Interviewer: The target is a DUF3889 domain-containing protein from Bacillota, possibly a single domain of it: MLHMFNDVITFPPMKQGRTLVKTYNTYPNAIKQVSASLAGIDYGFSEEQGMFFRSETEVSSTVLTPYQFQISVTFGFRSRQFDKPTDAHIKYNVIAEFR

The starting binder is an antibody Fv, numbered sequentially along each chain: VH: QVQLVQSGAEVKKTGSSVKVSCKASGYTFDDYVMHWVRQAPGQALEWMGHFDPVEDKTKYNDKFKGRVTLTVDRSMSTAYMELSSLRSEDTAMYYCKTQQLKFAYWGQGTMVTVSS VL: DIVMTQSPDSLAVSLGERATINCKSSQSLYDSNNPLIQLTWYQQKPGQPPKLLIYWASRRASGVPDRFSGSGSGTDFTLTISSLQAEDVAVYYCQNYHDYTATFGQGTKVEIK

Folding the sequences together gives this model.
Amino acid sequence: MLHMFNDVITFPPMKQGRTLVKTYNTYPNAIKQVSASLAGIDYGFSEEQGMFFRSETEVSSTVLTPYQFQISVTFGFRSRQFDKPTDAHIKYNVIAEFR
Amino acid sequence: QVQLVQSGAEVKKTGSSVKVSCKASGYTFDDYVMHWVRQAPGQALEWMGHFDPVEDKTKYNDKFKGRVTLTVDRSMSTAYMELSSLRSEDTAMYYCKTQQLKFAYWGQGTMVTVSS
Amino acid sequence: DIVMTQSPDSLAVSLGERATINCKSSQSLYDSNNPLIQLTWYQQKPGQPPKLLIYWASRRASGVPDRFSGSGSGTDFTLTISSLQAEDVAVYYCQNYHDYTATFGQGTKVEIK
Repeated sequence: MLHMFNDVITFPPMKQGRTLVKTYNTYPNAIKQVSASLAGIDYGFSEEQGMFFRSETEVSSTVLTPYQFQISVTFGFRSRQFDKPTDAHIKYNVIAEFR
Repeated sequence: QVQLVQSGAEVKKTGSSVKVSCKASGYTFDDYVMHWVRQAPGQALEWMGHFDPVEDKTKYNDKFKGRVTLTVDRSMSTAYMELSSLRSEDTAMYYCKTQQLKFAYWGQGTMVTVSS
Repeated sequence: DIVMTQSPDSLAVSLGERATINCKSSQSLYDSNNPLIQLTWYQQKPGQPPKLLIYWASRRASGVPDRFSGSGSGTDFTLTISSLQAEDVAVYYCQNYHDYTATFGQGTKVEIK
């Protein structure tokens, strides 16, 4: 049986890319598989930061146990100057299939 | 068609034991947690424990202090709940149940009456 | 251990009117590491096993009429019957799952006024 929902991971202001994770417990519902996809990116730049020339956003899923899965989001970008970072909100869709 | 069929009503004396069976059909027994819940007459539902066939683990409500034993026979798709050292307050309807998201299945219930 | 407290203990509502049942947990059921809220609502009619109404706080089970809805988060949860029907006379229970264990509320009896 498929179940679909949306969620978000917020990256605090940072000077370099990183990975943040969110873990979901589904007990007593046993997981078959999980898929996640990027749904939205909300971040901004100040004029002092200038144009960015590379940005990376990656969303992935891992089933850890029959009742637990994890969504990993990697977010980062490169710009000419990166000394006034802002929050980033990375939205994703989850499709979980249960046994 | 999913069904959970429990064994028949029992009348027991204090200090004895009772073993209730729950035979599952119409689904893959080994994929879903089996819970045991009881209800004394006129009272609320009370969770007794579960057997998880996916991880092969059992969890008990500590209130019963080891008086409850949950076992299964996978070849017969049957779960068992044994309650020992019976007391009059153990008089209740005993249910097996399984649930996966929007689907839930309950046994018909087994009345256990305990008298001295 | 988590205690689930329902209110009211009993409720009388006229046919076609709204019925509201509350359930409060002794601890928050929200966890930033587990955003799926493990709260369930059951309906039990006399002489019958309980029937699943709502799972994950707000999701209707299979075959449940859309007059039933669940809401809430943290410690406070609500079951609403938007237009009470005669067949809705029953006892309603909330239940949580926490740390592989389950706890039921004491039940709320709903009657026709």

Where does it sit?

Designer: The heavy-chain loops cover the target's Y27, P28, N29, P66, Y67 and terminal residues M1 and R99. The light-chain loops reach strand residues H3, F5, Y24 and F98, and also touch Y27. All structures, and all verdicts on whether binding rises, falls or holds, are computed rather than measured.

Interviewer: The first trial is heavy-chain Q100I, in CDR-H3. What happens?

Designer: It underperforms the starting design in silico. Q100 rests against the target's N29 and hydrogen-bonds to the backbone of A30 and R99. Isoleucine cannot form those bonds and only grazes the target, so this spot probably suits a polar side chain.

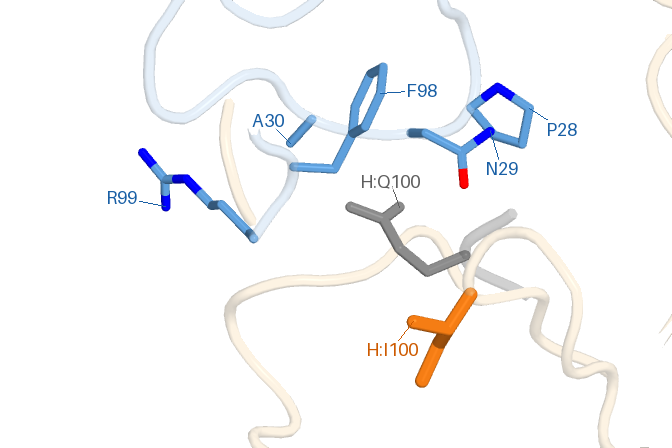
Heavy-chain Q100I near target N29, A30 and R99, with the old side chain gray, the new one orange and target residues blue. Only one of the repeated predictions is pictured each time, with dashes for its possible hydrogen bonds; a bond that most other predictions lack is treated as absent in the text.

Interviewer: What about light-chain R59N, in CDR-L2?

Designer: This outperforms the start in silico and becomes the best design so far. Arginine packs against and hydrogen-bonds to the target's H3, which the shorter asparagine hardly reaches. However, light-chain W56 gains contact with target T26. Removing a long, charged neighbour may let the tryptophan settle better.

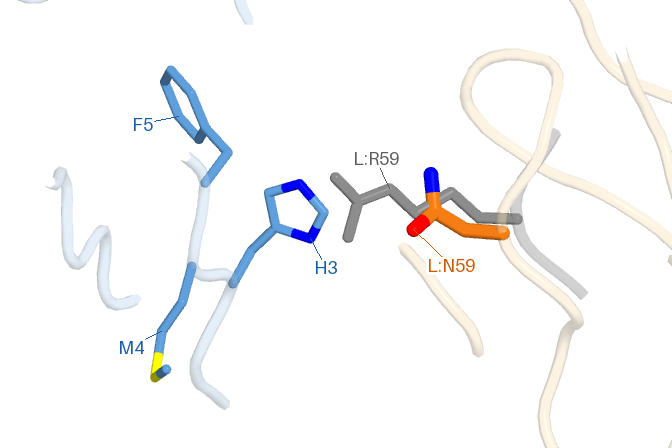
Light-chain R59N beside target H3, M4 and F5.

Interviewer: And light-chain W56H, in the same loop?

Designer: It ties with the best design so far, so tryptophan stays. W56 lies against target H3, T26 and F98, whereas the smaller histidine just brushes H3 and N29. Other contacts shift, with light-chain Y100 reaching target Y67, which might compensate.

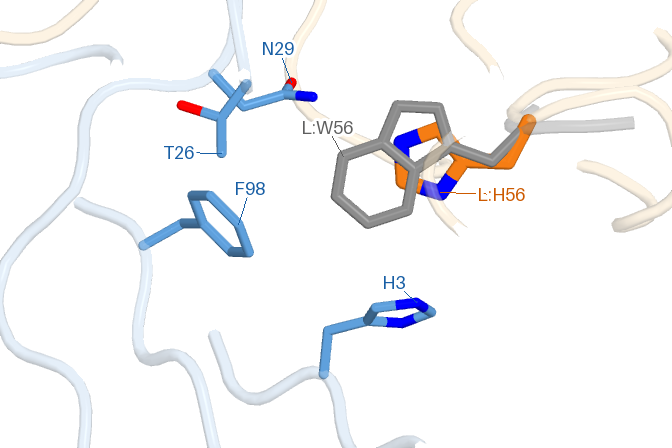
Light-chain W56H among target H3, T26, N29 and F98.

Interviewer: How does heavy-chain D31Y, in CDR-H1, fare?

Designer: The prediction is essentially unchanged, and D31 remains. Aspartate forms a salt bridge with the target's R99, while tyrosine keeps only the packing. The charge pair apparently adds little, as is common when water competes for both partners.

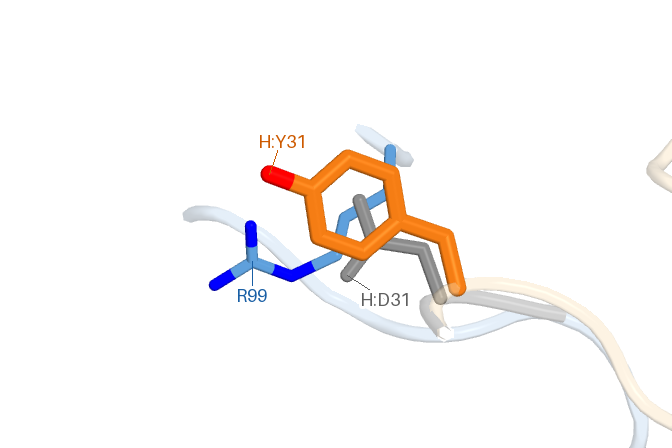
Heavy-chain D31Y next to target R99.

Interviewer: Next is heavy-chain D52N, in CDR-H2.

Designer: It performs comparably in silico and is not adopted. Both side chains touch and hydrogen-bond to target Y67. An amide can accept a bond from a tyrosine hydroxyl just as a carboxylate can, so the charge seems optional.

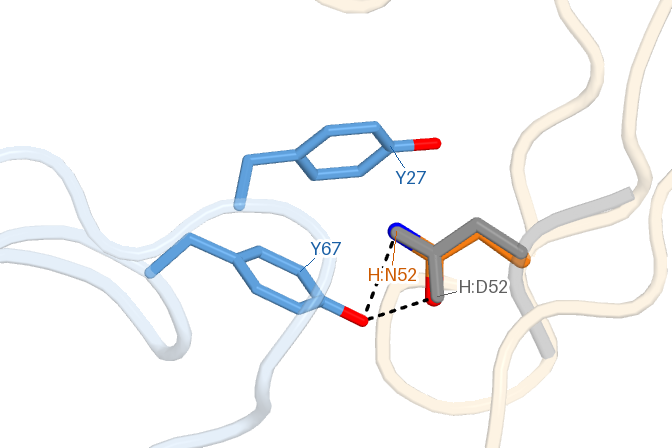
Heavy-chain D52N with target Y27 and Y67.

Interviewer: What does the charge reversal heavy-chain K102E do?

Designer: Predicted binding holds steady, and lysine stays. This CDR-H3 residue has no lasting contact with the target, and glutamate only skims M1, so there is probably little to gain or lose.

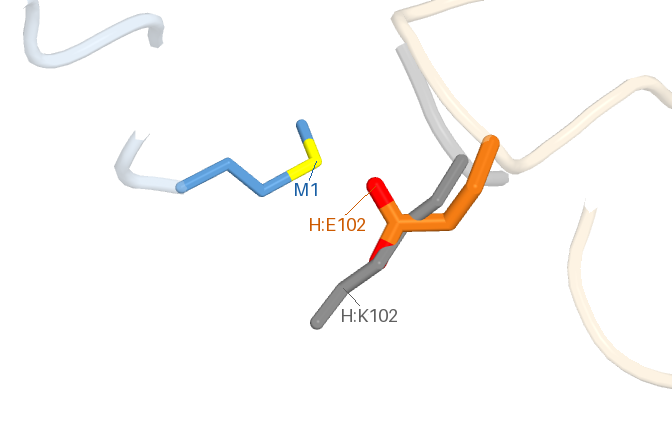
Heavy-chain K102E near target M1.

Interviewer: And heavy-chain Q99E, also in CDR-H3?

Designer: It outperforms the best design so far in silico and replaces it. Glutamine scarcely meets target N29, but glutamate sits against P28. Heavy-chain H35 also gains contact with target Y27, and light-chain Y100 with Y67, though light-chain Q38 loses a bond to the Y27 backbone. No salt bridge to the target appears, so I infer a closer fit around this loop.

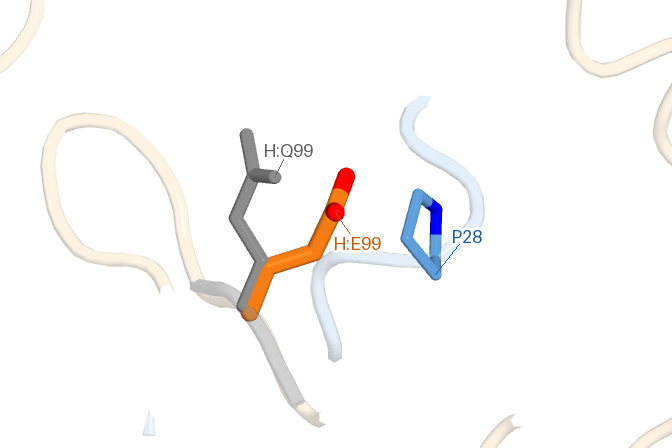
Heavy-chain Q99E beside target P28.

Interviewer: Now heavy-chain Y32H comes with light-chain N34Q and N59R. What is the result?

Designer: The combination comes out level and is set aside. The restored arginine regains its bond to target H3. Histidine gives up the tyrosine's packing and backbone bond at target R99, and heavy-chain Q100 loses its bond there too. In CDR-L1, glutamine leaves target Y24 and hardly touches T23. These effects may cancel, but they cannot be separated.

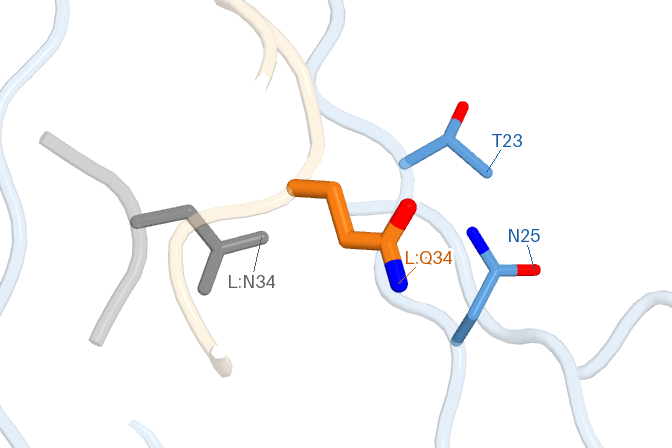
Light-chain N34Q near target T23 and N25, with the old binder laid onto the new pose.

Interviewer: What about heavy-chain E99Q and K102E with light-chain N59R?

Designer: That set underperforms in silico and is dropped. Glutamine loosens the contact with target P28, and arginine now bonds to the M4 backbone. Heavy-chain H35 loses target Y27, and light-chain W56 loses T26. K102E makes little difference alone, so undoing both earlier gains is the likely cause.

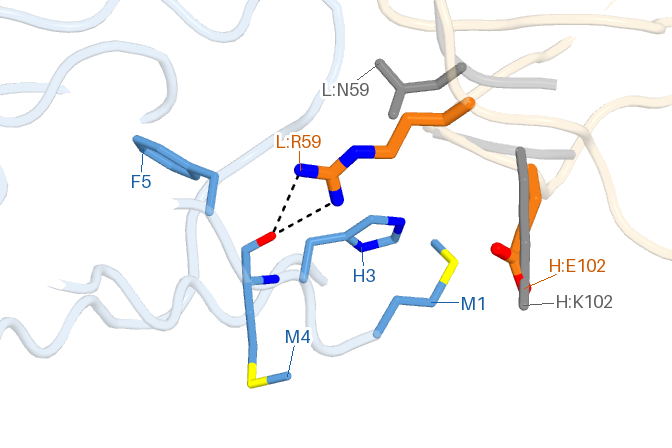
Light-chain N59R and heavy-chain K102E near target M1, H3, M4 and F5.

Interviewer: And heavy-chain Y32H with light-chain N34D and P35V?

Designer: Together they outperform the best design so far in silico, and all three carry forward. Valine keeps proline's contact with target F5 and adds D7, while light-chain S32 and N33 gain hydrogen bonds to the T23 backbone. Replacing a rigid proline may let CDR-L1 lie better along that strand. Yet D34 sits near the like-charged target D7, and histidine again largely lets go of R99. No single mutation can take the credit.

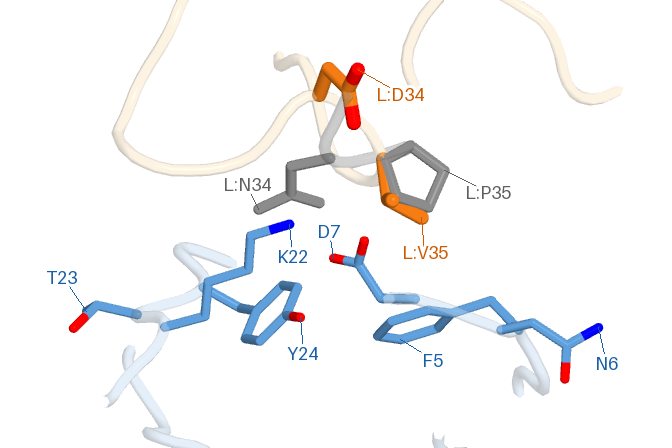
Light-chain P35V and N34D facing target F5, D7, T23 and Y24.

Interviewer: How do light-chain S32R, Y97K and Y100Q do?

Designer: They match the best design so far in silico and are not kept. Arginine trades serine's backbone bond for packing on target T23. In CDR-L3, lysine nearly loses target Y27 and P28, and glutamine keeps Y27 but not Y67. The contacts do not explain why these losses are tolerated.

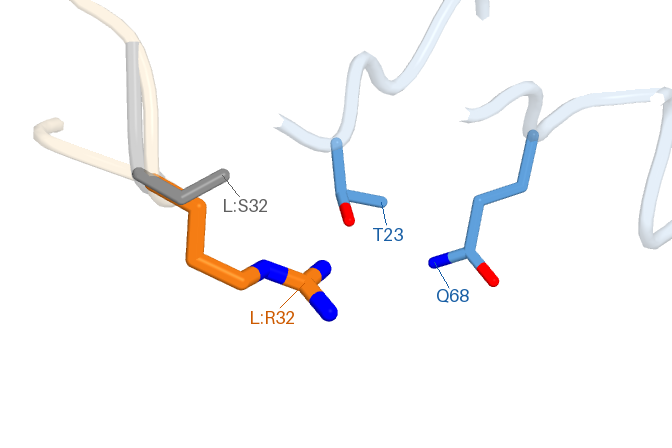
Light-chain S32R near target T23 and Q68.

Interviewer: What happens with heavy-chain D31N?

Designer: Computed binding is about the same, so aspartate stays. Asparagine has a similar shape and still leans on target R99, without the salt bridge. That agrees with the tyrosine result.

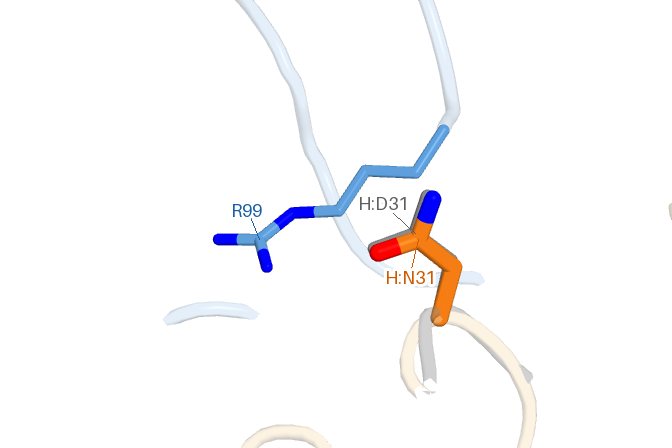
Heavy-chain D31N next to target R99.

Interviewer: And heavy-chain D31G, which removes the side chain?

Designer: It is another tie, and is not adopted. Glycine makes only glancing contact with target A30 and R99, while heavy-chain H32 now packs against R99. That neighbour may fill in, but position 31 looks permissive in any case.

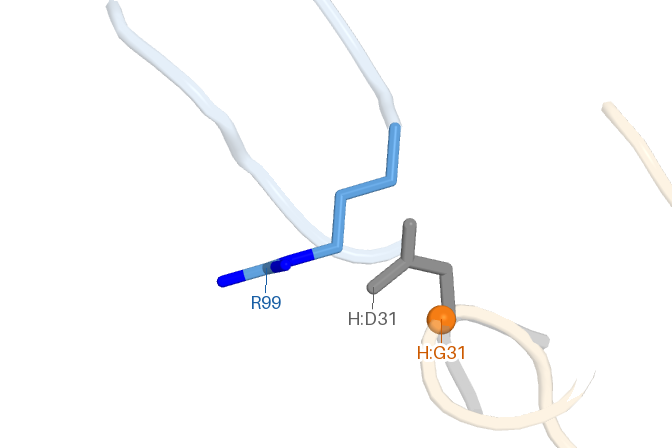
Heavy-chain D31G next to target R99.

Interviewer: What about heavy-chain D31S and V33Y with light-chain S32T?

Designer: In silico this underperforms, and the best design so far stands. Serine still touches target R99, and threonine keeps the bond to the T23 backbone. Tyrosine adds target Y67 to valine's contacts with Y27 and P28, but heavy-chain H35 loses Y27 and heavy-chain V54 loses A30. I suspect the large ring crowds its neighbours, although V33Y is never tested alone.

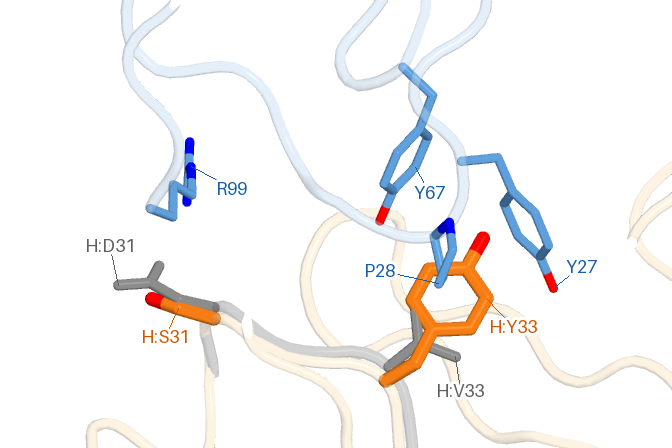
Heavy-chain V33Y and D31S with target Y27, P28, Y67 and R99.

Interviewer: And light-chain V35I, Q38R and Y100R?

Designer: The predicted result is even, so none is kept. Isoleucine covers target F5 and D7 as valine does. R38 loses glutamine's bond to the target's Y27 backbone, and R100 retains Y27 but not Y67. A new hydrogen bond from light-chain D31 to target N25 may offset this.

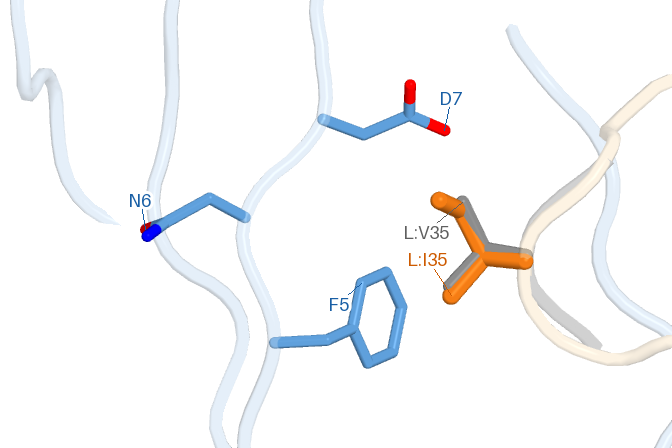
Light-chain V35I beside target F5, N6 and D7.

Interviewer: Which design is best overall?

Designer: It carries heavy-chain Y32H and Q99E with light-chain N34D, P35V and R59N. It far outperforms the start in silico and has a confidently predicted interface, though whether it really binds is unknown.

Its sequence is: VH: QVQLVQSGAEVKKTGSSVKVSCKASGYTFDDHVMHWVRQAPGQALEWMGHFDPVEDKTKYNDKFKGRVTLTVDRSMSTAYMELSSLRSEDTAMYYCKTEQLKFAYWGQGTMVTVSS VL: DIVMTQSPDSLAVSLGERATINCKSSQSLYDSNDVLIQLTWYQQKPGQPPKLLIYWASNRASGVPDRFSGSGSGTDFTLTISSLQAEDVAVYYCQNYHDYTATFGQGTKVEIK

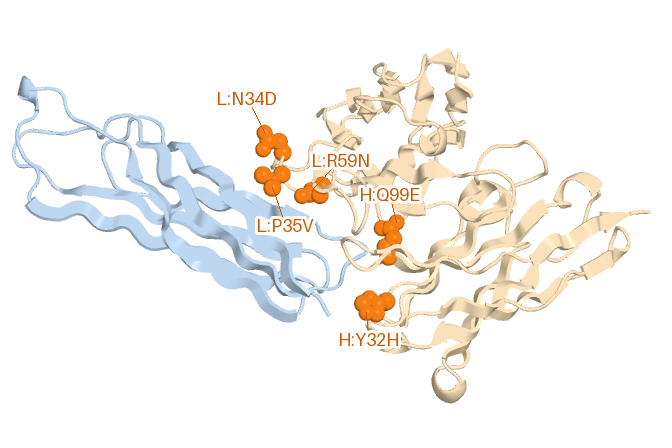
The whole final complex, with the target pale blue, the binder pale orange and side chains that differ from the start as orange spheres.

Interviewer: So what does this target want from a binder?

Designer: The predictions favor a close fit around the target's Y27 and P28, provided by heavy-chain V33, H35, H50 and E99, with replaceable help from light-chain Y97 and Y100. Target Y67 takes a hydrogen-bonding partner at heavy-chain 52, charged or neutral. Hydrophobic heavy-chain L101 and F103 cover target M1, and L101 also meets N29 and F98, though neither position is varied.

Along the strands, they favor a branched hydrophobic residue at light-chain 35, beside L36, against target F5, with polar residues bonding to the T23 backbone. Asparagine is preferred to arginine at light-chain 59. The salt bridge to target R99 looks dispensable, so heavy-chain 31 can vary. The predictions argue against replacing polar heavy-chain Q100 with isoleucine and, less certainly, against a bulky ring at heavy-chain 33.